The target is a NUDIX hydrolase from Micrococcales.

Target sequence: MSAESFEQPLVSVDVVPLHLGADGTLRVTLGPRQFAPHLGEPALPGVLMGRERSVEAAARALRTKTGIEAEVLLRDVGVFDSPARDPRGPTMAVTKLALGPARDLAPGPPALAVPVAALGPLPFDHAAMIAAAVRSLAAQIWQDREMARALLGAEFTTRTATALQRELEQAAGQAVRADASNMKRRLLATGWVRPTDRVALPEGATGRPSTVWEWEPGTA

Starting nanobody (VHH), numbered sequentially along the chain: QVQLQESGGGLVQAGGSLRLSCAASGTSISTYVGGWYRQAPGKEREFVATIDSGGSTLYADSVKGRFTISRDNAKNTVYLQMNSLKPEDTAVYYCAVTRFSPSSRAGYKAYWGQGTQVTVSS

Every effect described here rests on a model's assessment of a predicted interface, so structures and outcomes alike are computed rather than measured.

The first variant carries L58Y in the binder's CDR2, and its predicted affinity is far lower than that of the starting design. The original leucine rests against target L112, whereas the tyrosine variant cannot be docked with confidence. A larger ring with a polar tip may fit this aliphatic patch poorly. The starting design remains the incumbent, the best design so far.

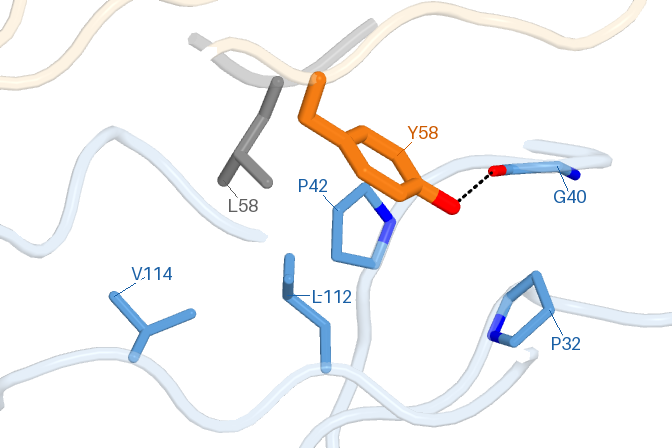
L58Y near target P42, L112 and V114, with the old side chain gray, the new one orange and target residues blue. Dashes in these pictures mark polar contacts in a single prediction; the text counts only contacts that most of the models share.

With S103A in CDR3, the modelled interaction gets weaker. The serine only grazes target A171, and the variant has no reliable placement, so the contacts do not explain the cost of removing the hydroxyl.

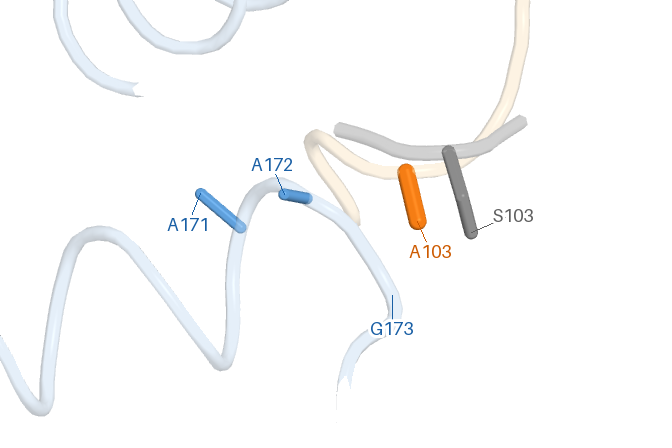
S103A beside target A171, A172 and G173.

A106P, also in CDR3, lowers predicted affinity sharply. The alanine shares a main-chain hydrogen bond with target A128, and with proline the binding mode becomes uncertain. Proline lacks an amide hydrogen and restricts the backbone, either of which could disrupt that bond.

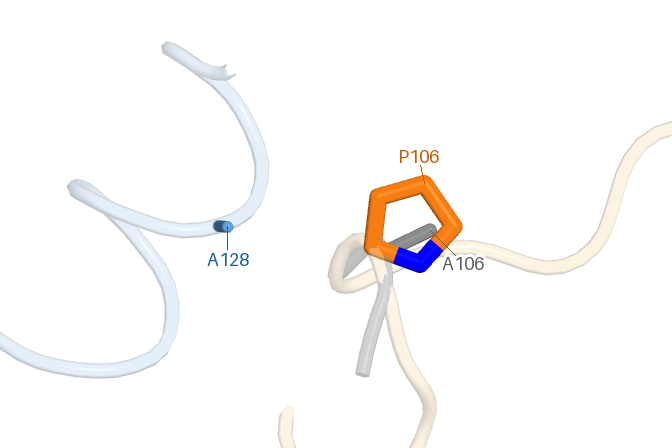
A106P beside target A128.

Combining F100Y and P102S in CDR3 makes the modelled interaction much weaker. Binder F100 sits among the nonpolar target residues V116, A117, L119, I130 and A131, while binder P102 touches target A131 and A171 and hydrogen-bonds through its backbone to R135. No dependable complex emerges for the variant. Hydroxyls may be unwelcome on this greasy surface, but the two effects cannot be separated.

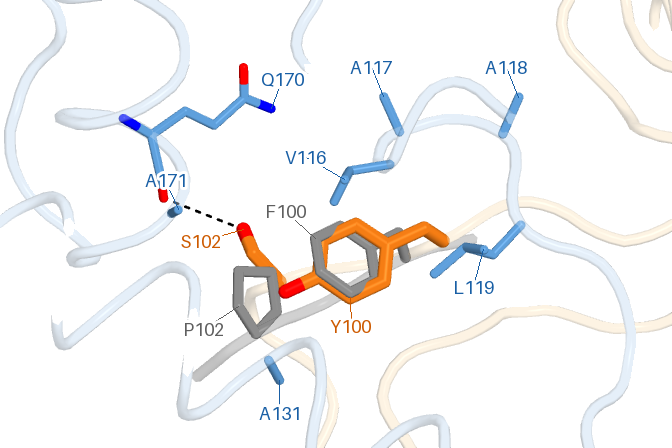
F100Y and P102S near target V116, L119, A131 and A171.

Predicted affinity is also far lower for S104G. This CDR3 serine makes only marginal contact with target R135, and the variant's position on the target is unresolved. Glycine may loosen the loop, although the contacts themselves offer no explanation.

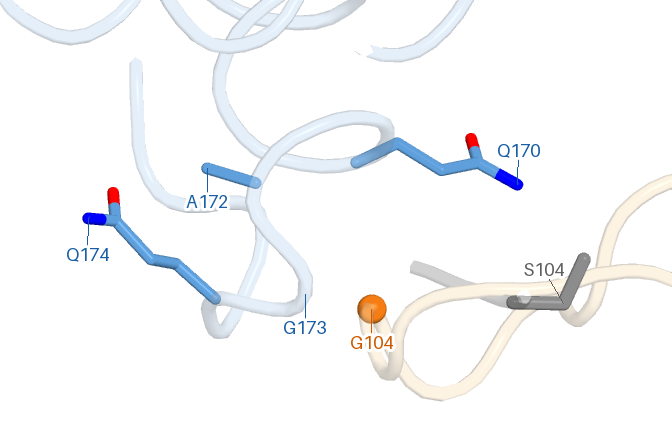
S104G laid onto the earlier design's pose, near target Q170, A172, G173 and Q174.

Y108Q in CDR3 makes the modelled interaction stronger. The tyrosine lies against target G120, P121 and A127; glutamine keeps the A127 contact and forms a hydrogen bond to the backbone of G120. A flexible amide appears to suit this accessible main chain better than a ring does. The variant becomes the incumbent.

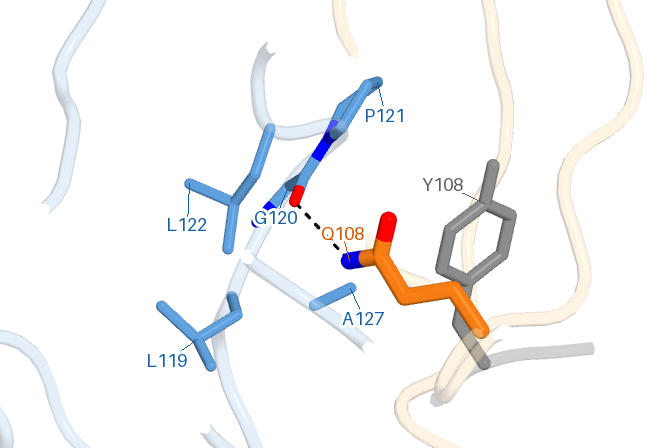
Y108Q with target G120, P121, L122 and A127.

Adding A96F at the base of CDR3 raises predicted affinity. Alanine scarcely reaches target P121, whereas phenylalanine settles against it, plausibly because aromatic faces pair well with proline rings. In the binder's framework, Y37 loses its contact with that proline and E44 gains a hydrogen bond to the backbone of target H38. The change is carried forward.

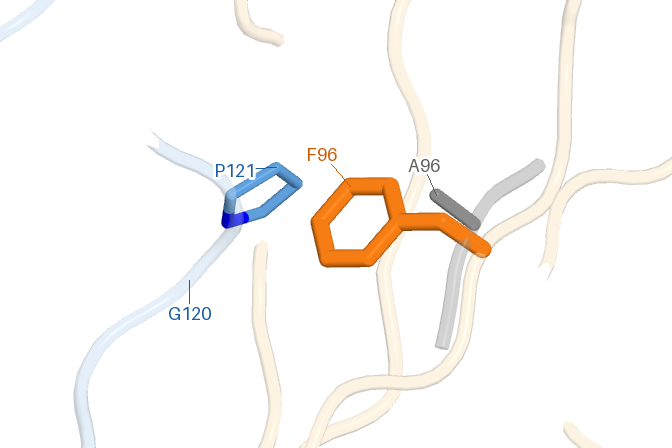
A96F beside target G120 and P121.

The modelled interaction gets much weaker with G107T in CDR3. Glycine just skims target A127, A128 and A131, while threonine presses on the latter two. Binder F100 and Q108 gain contacts, but hydrogen bonds from binder T98, S104 and A106 to target L119, R135 and A128, respectively, disappear. The branched side chain probably displaces the loop from its seat on the target helix.

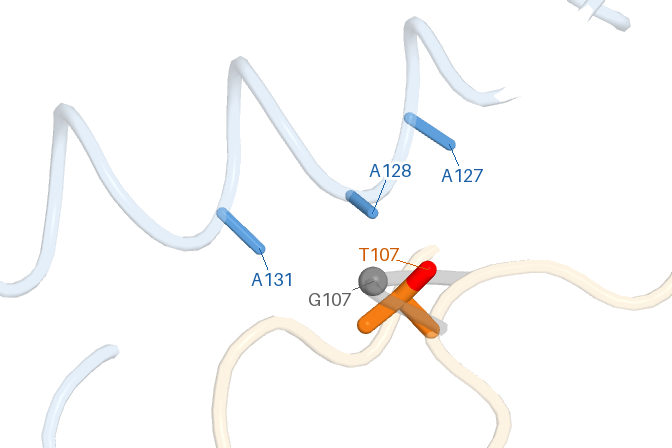
G107T facing target A127, A128 and A131.

The variant pairing F100Y with P102A has lower predicted affinity than the incumbent. Binder A102 reproduces the proline's contacts, but Y100 loses target L119 and V134 while retaining V116, I130 and A131. This points to a poor fit of tyrosine in the hydrophobic pocket, though the change is not tested alone.

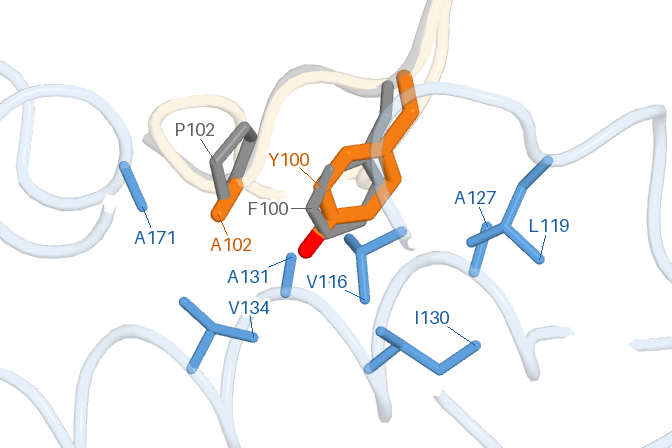
F100Y and P102A among target V116, L119, I130, A131, V134 and A171.

When P102A is instead paired with S56E in CDR2, predicted affinity is higher. Neither residue at binder position 56 contacts the target steadily. Binder A102 keeps its contacts with target A131 and A171 and its backbone hydrogen bond to R135, and now also reaches V134. The smaller residue may nestle closer, but neither change can be credited individually. Both enter the incumbent.

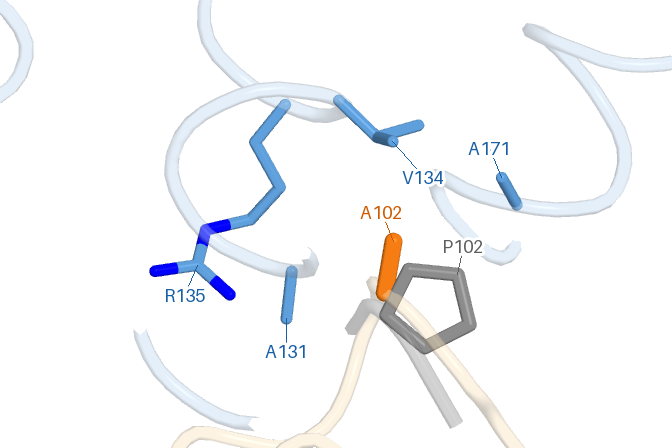
P102A with target A131, V134, R135 and A171.

Together, L58F, F100V, A102P and Q108W leave the modelled interaction far weaker. The variant has no trustworthy pose, so its new contacts are unknown. Valine may underfill the pocket around target L119 and I130, tryptophan may forfeit the hydrogen bond to target G120, and phenylalanine may crowd target L112. Their shares, and that of the restored proline, are unresolved.

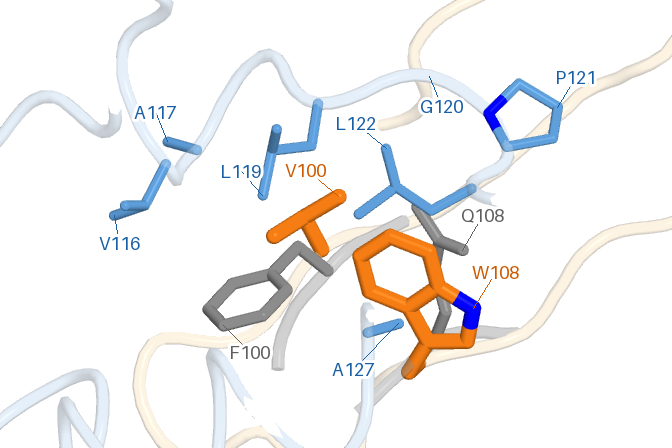
Q108W and F100V laid onto the earlier design's pose, near target V116, L119, G120, P121 and A127.

F100I with S101L gives a much lower predicted affinity. Phenylalanine contacts target V116, L119, I130 and A131, of which isoleucine retains only L119; binder L101, like the serine, hardly meets target A131. Although binder V33 picks up target L119, the loop loses its contact with target V134 and the hydrogen bonds made by binder S103 and S104. Hydrophobicity alone seems insufficient at position 100, though S101L may contribute to the loss.

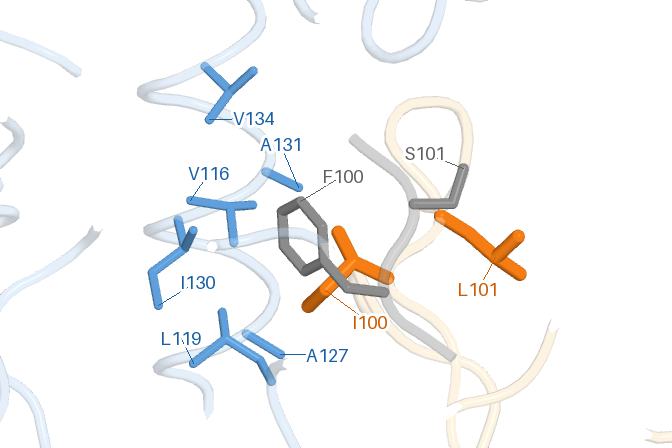
F100I and S101L near target V116, L119, I130 and A131.

D52S in CDR2 leaves predicted affinity essentially unchanged. Aspartate leans on target A118 and serine only brushes it, suggesting that the carboxylate contributes little beside this nonpolar residue. The incumbent is retained.

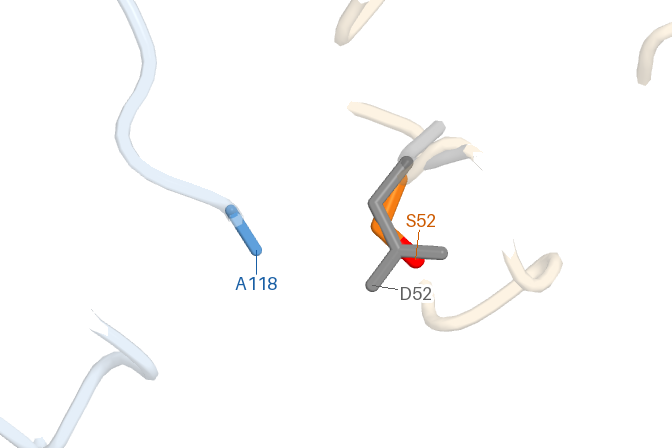
D52S beside target A118.

For A106S, the modelled interaction is weaker. The main-chain hydrogen bond with target A128 survives, and binder F100 gains target V134, but binder E44 and L58 lose their respective contacts with target H38 and L112. These distant losses suggest a shift in how the whole nanobody sits.

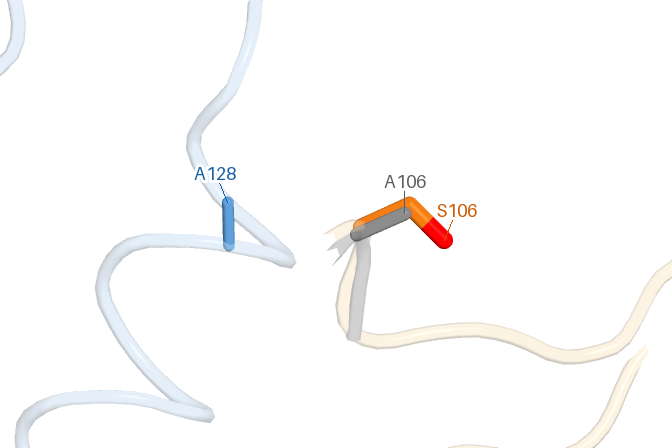
A106S beside target A128.

T98S in CDR3 lowers predicted affinity. Threonine rests against target G120 and P121; serine keeps P121 and hydrogen-bonds to the backbone of target L119. Binder F47, F96 and Q108 also gain contacts, so the result is not readily explained, unless the snug fit of the threonine methyl outweighs them.

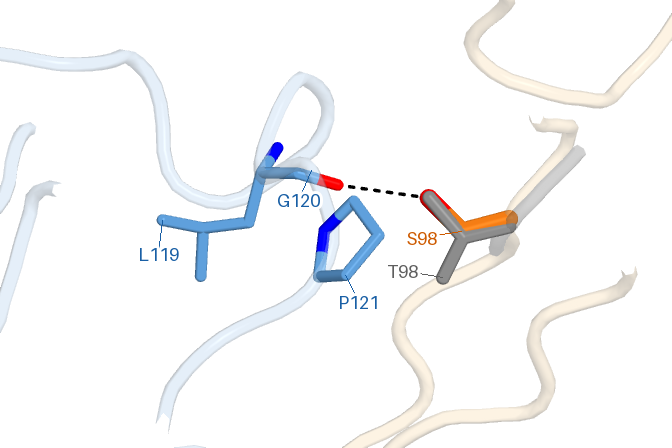
T98S with target L119, G120 and P121.

A variant combining D52S and L58V in CDR2 with R105P and A110S in CDR3 shows a stronger modelled interaction. Binder V58 touches target V114 as well as L112, and S52 preserves the contact with target A118. Binder P105, like the arginine, only grazes target A128, and S110 comes just within reach of target P121. The binder's E44 and F47 gain contacts with target H38 and P42, although E44 nears the like-charged target E41 and binder S103 and S104 lose their hydrogen bonds. All four changes are carried forward, with no single one isolated by this comparison.

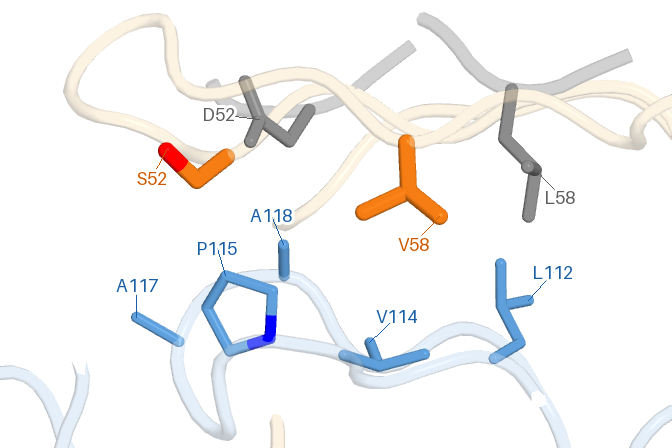
L58V and D52S near target L112, V114 and A118.

The reversion V58L makes predicted affinity far lower. Valine spans target L112 and V114, whereas leucine now holds no stable contact; binder F47 also loses target L112, and E44 no longer lies against target H38. In this background valine matters, probably because its compact shape lets the neighbouring framework lie close to the target. The incumbent keeps V58.

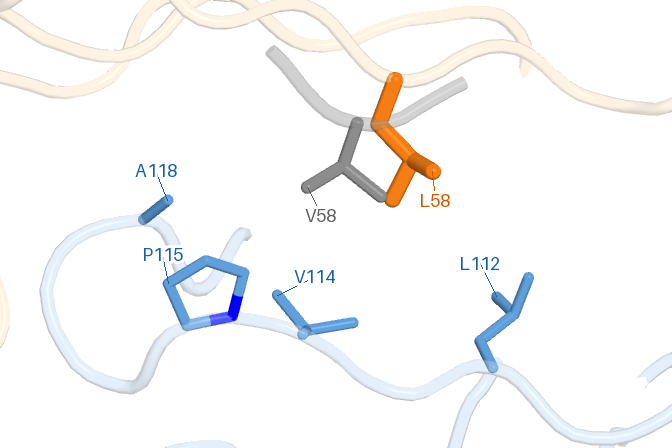
V58L near target L112, V114, P115 and A118.

The best design overall thus carries D52S, S56E, L58V, A96F, P102A, R105P, Y108Q and A110S. Its predicted affinity is far higher than that of the starting design, and its interface is modelled with confidence.

Final sequence: QVQLQESGGGLVQAGGSLRLSCAASGTSISTYVGGWYRQAPGKEREFVATISSGGETVYADSVKGRFTISRDNAKNTVYLQMNSLKPEDTAVYYCFVTRFSASSPAGQKSYWGQGTQVTVSS

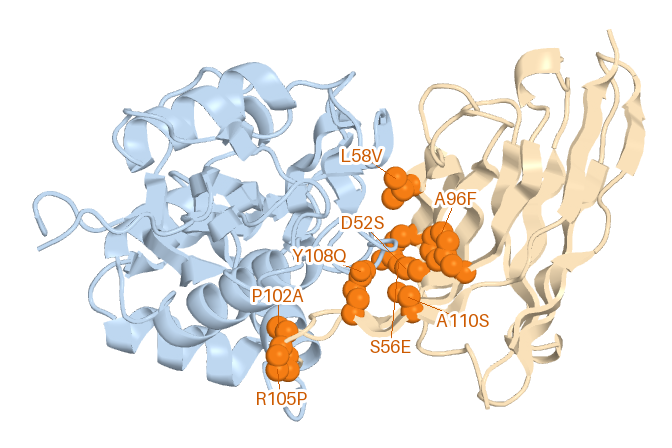
The final complex, with the target pale blue, the binder pale orange and side chains that differ from the start as orange spheres.

Against this target, the predictions favor closely fitted nonpolar contacts supported by hydrogen bonds to the target's backbone. Binder position 100 is best served by phenylalanine, in the pocket formed by target V116, L119, I130, A131 and V134. Around target G120 and P121, they favor an aromatic ring at binder position 96, threonine at 98, and glutamine at 108 to bond with the main chain. A compact valine at 58 suits target L112 and V114. Along the target helix bearing A128 and A131, small residues fit: alanine at binder positions 102 and 106, and glycine at 107. The binder's framework completes the modelled interface, with Y37 and W112 at target P121, F47 at target P42 and L112, E44 bonded to the backbone of target H38 and L39, and R45 in a salt bridge with target E41, although none of these positions is varied.

The predictions disfavor aromatic residues at binder position 58, proline or serine at 106, threonine at 107, serine at 98, and trimming the serines at 103 and 104. Every variant that replaces F100 also has lower predicted affinity, though always in company with other changes.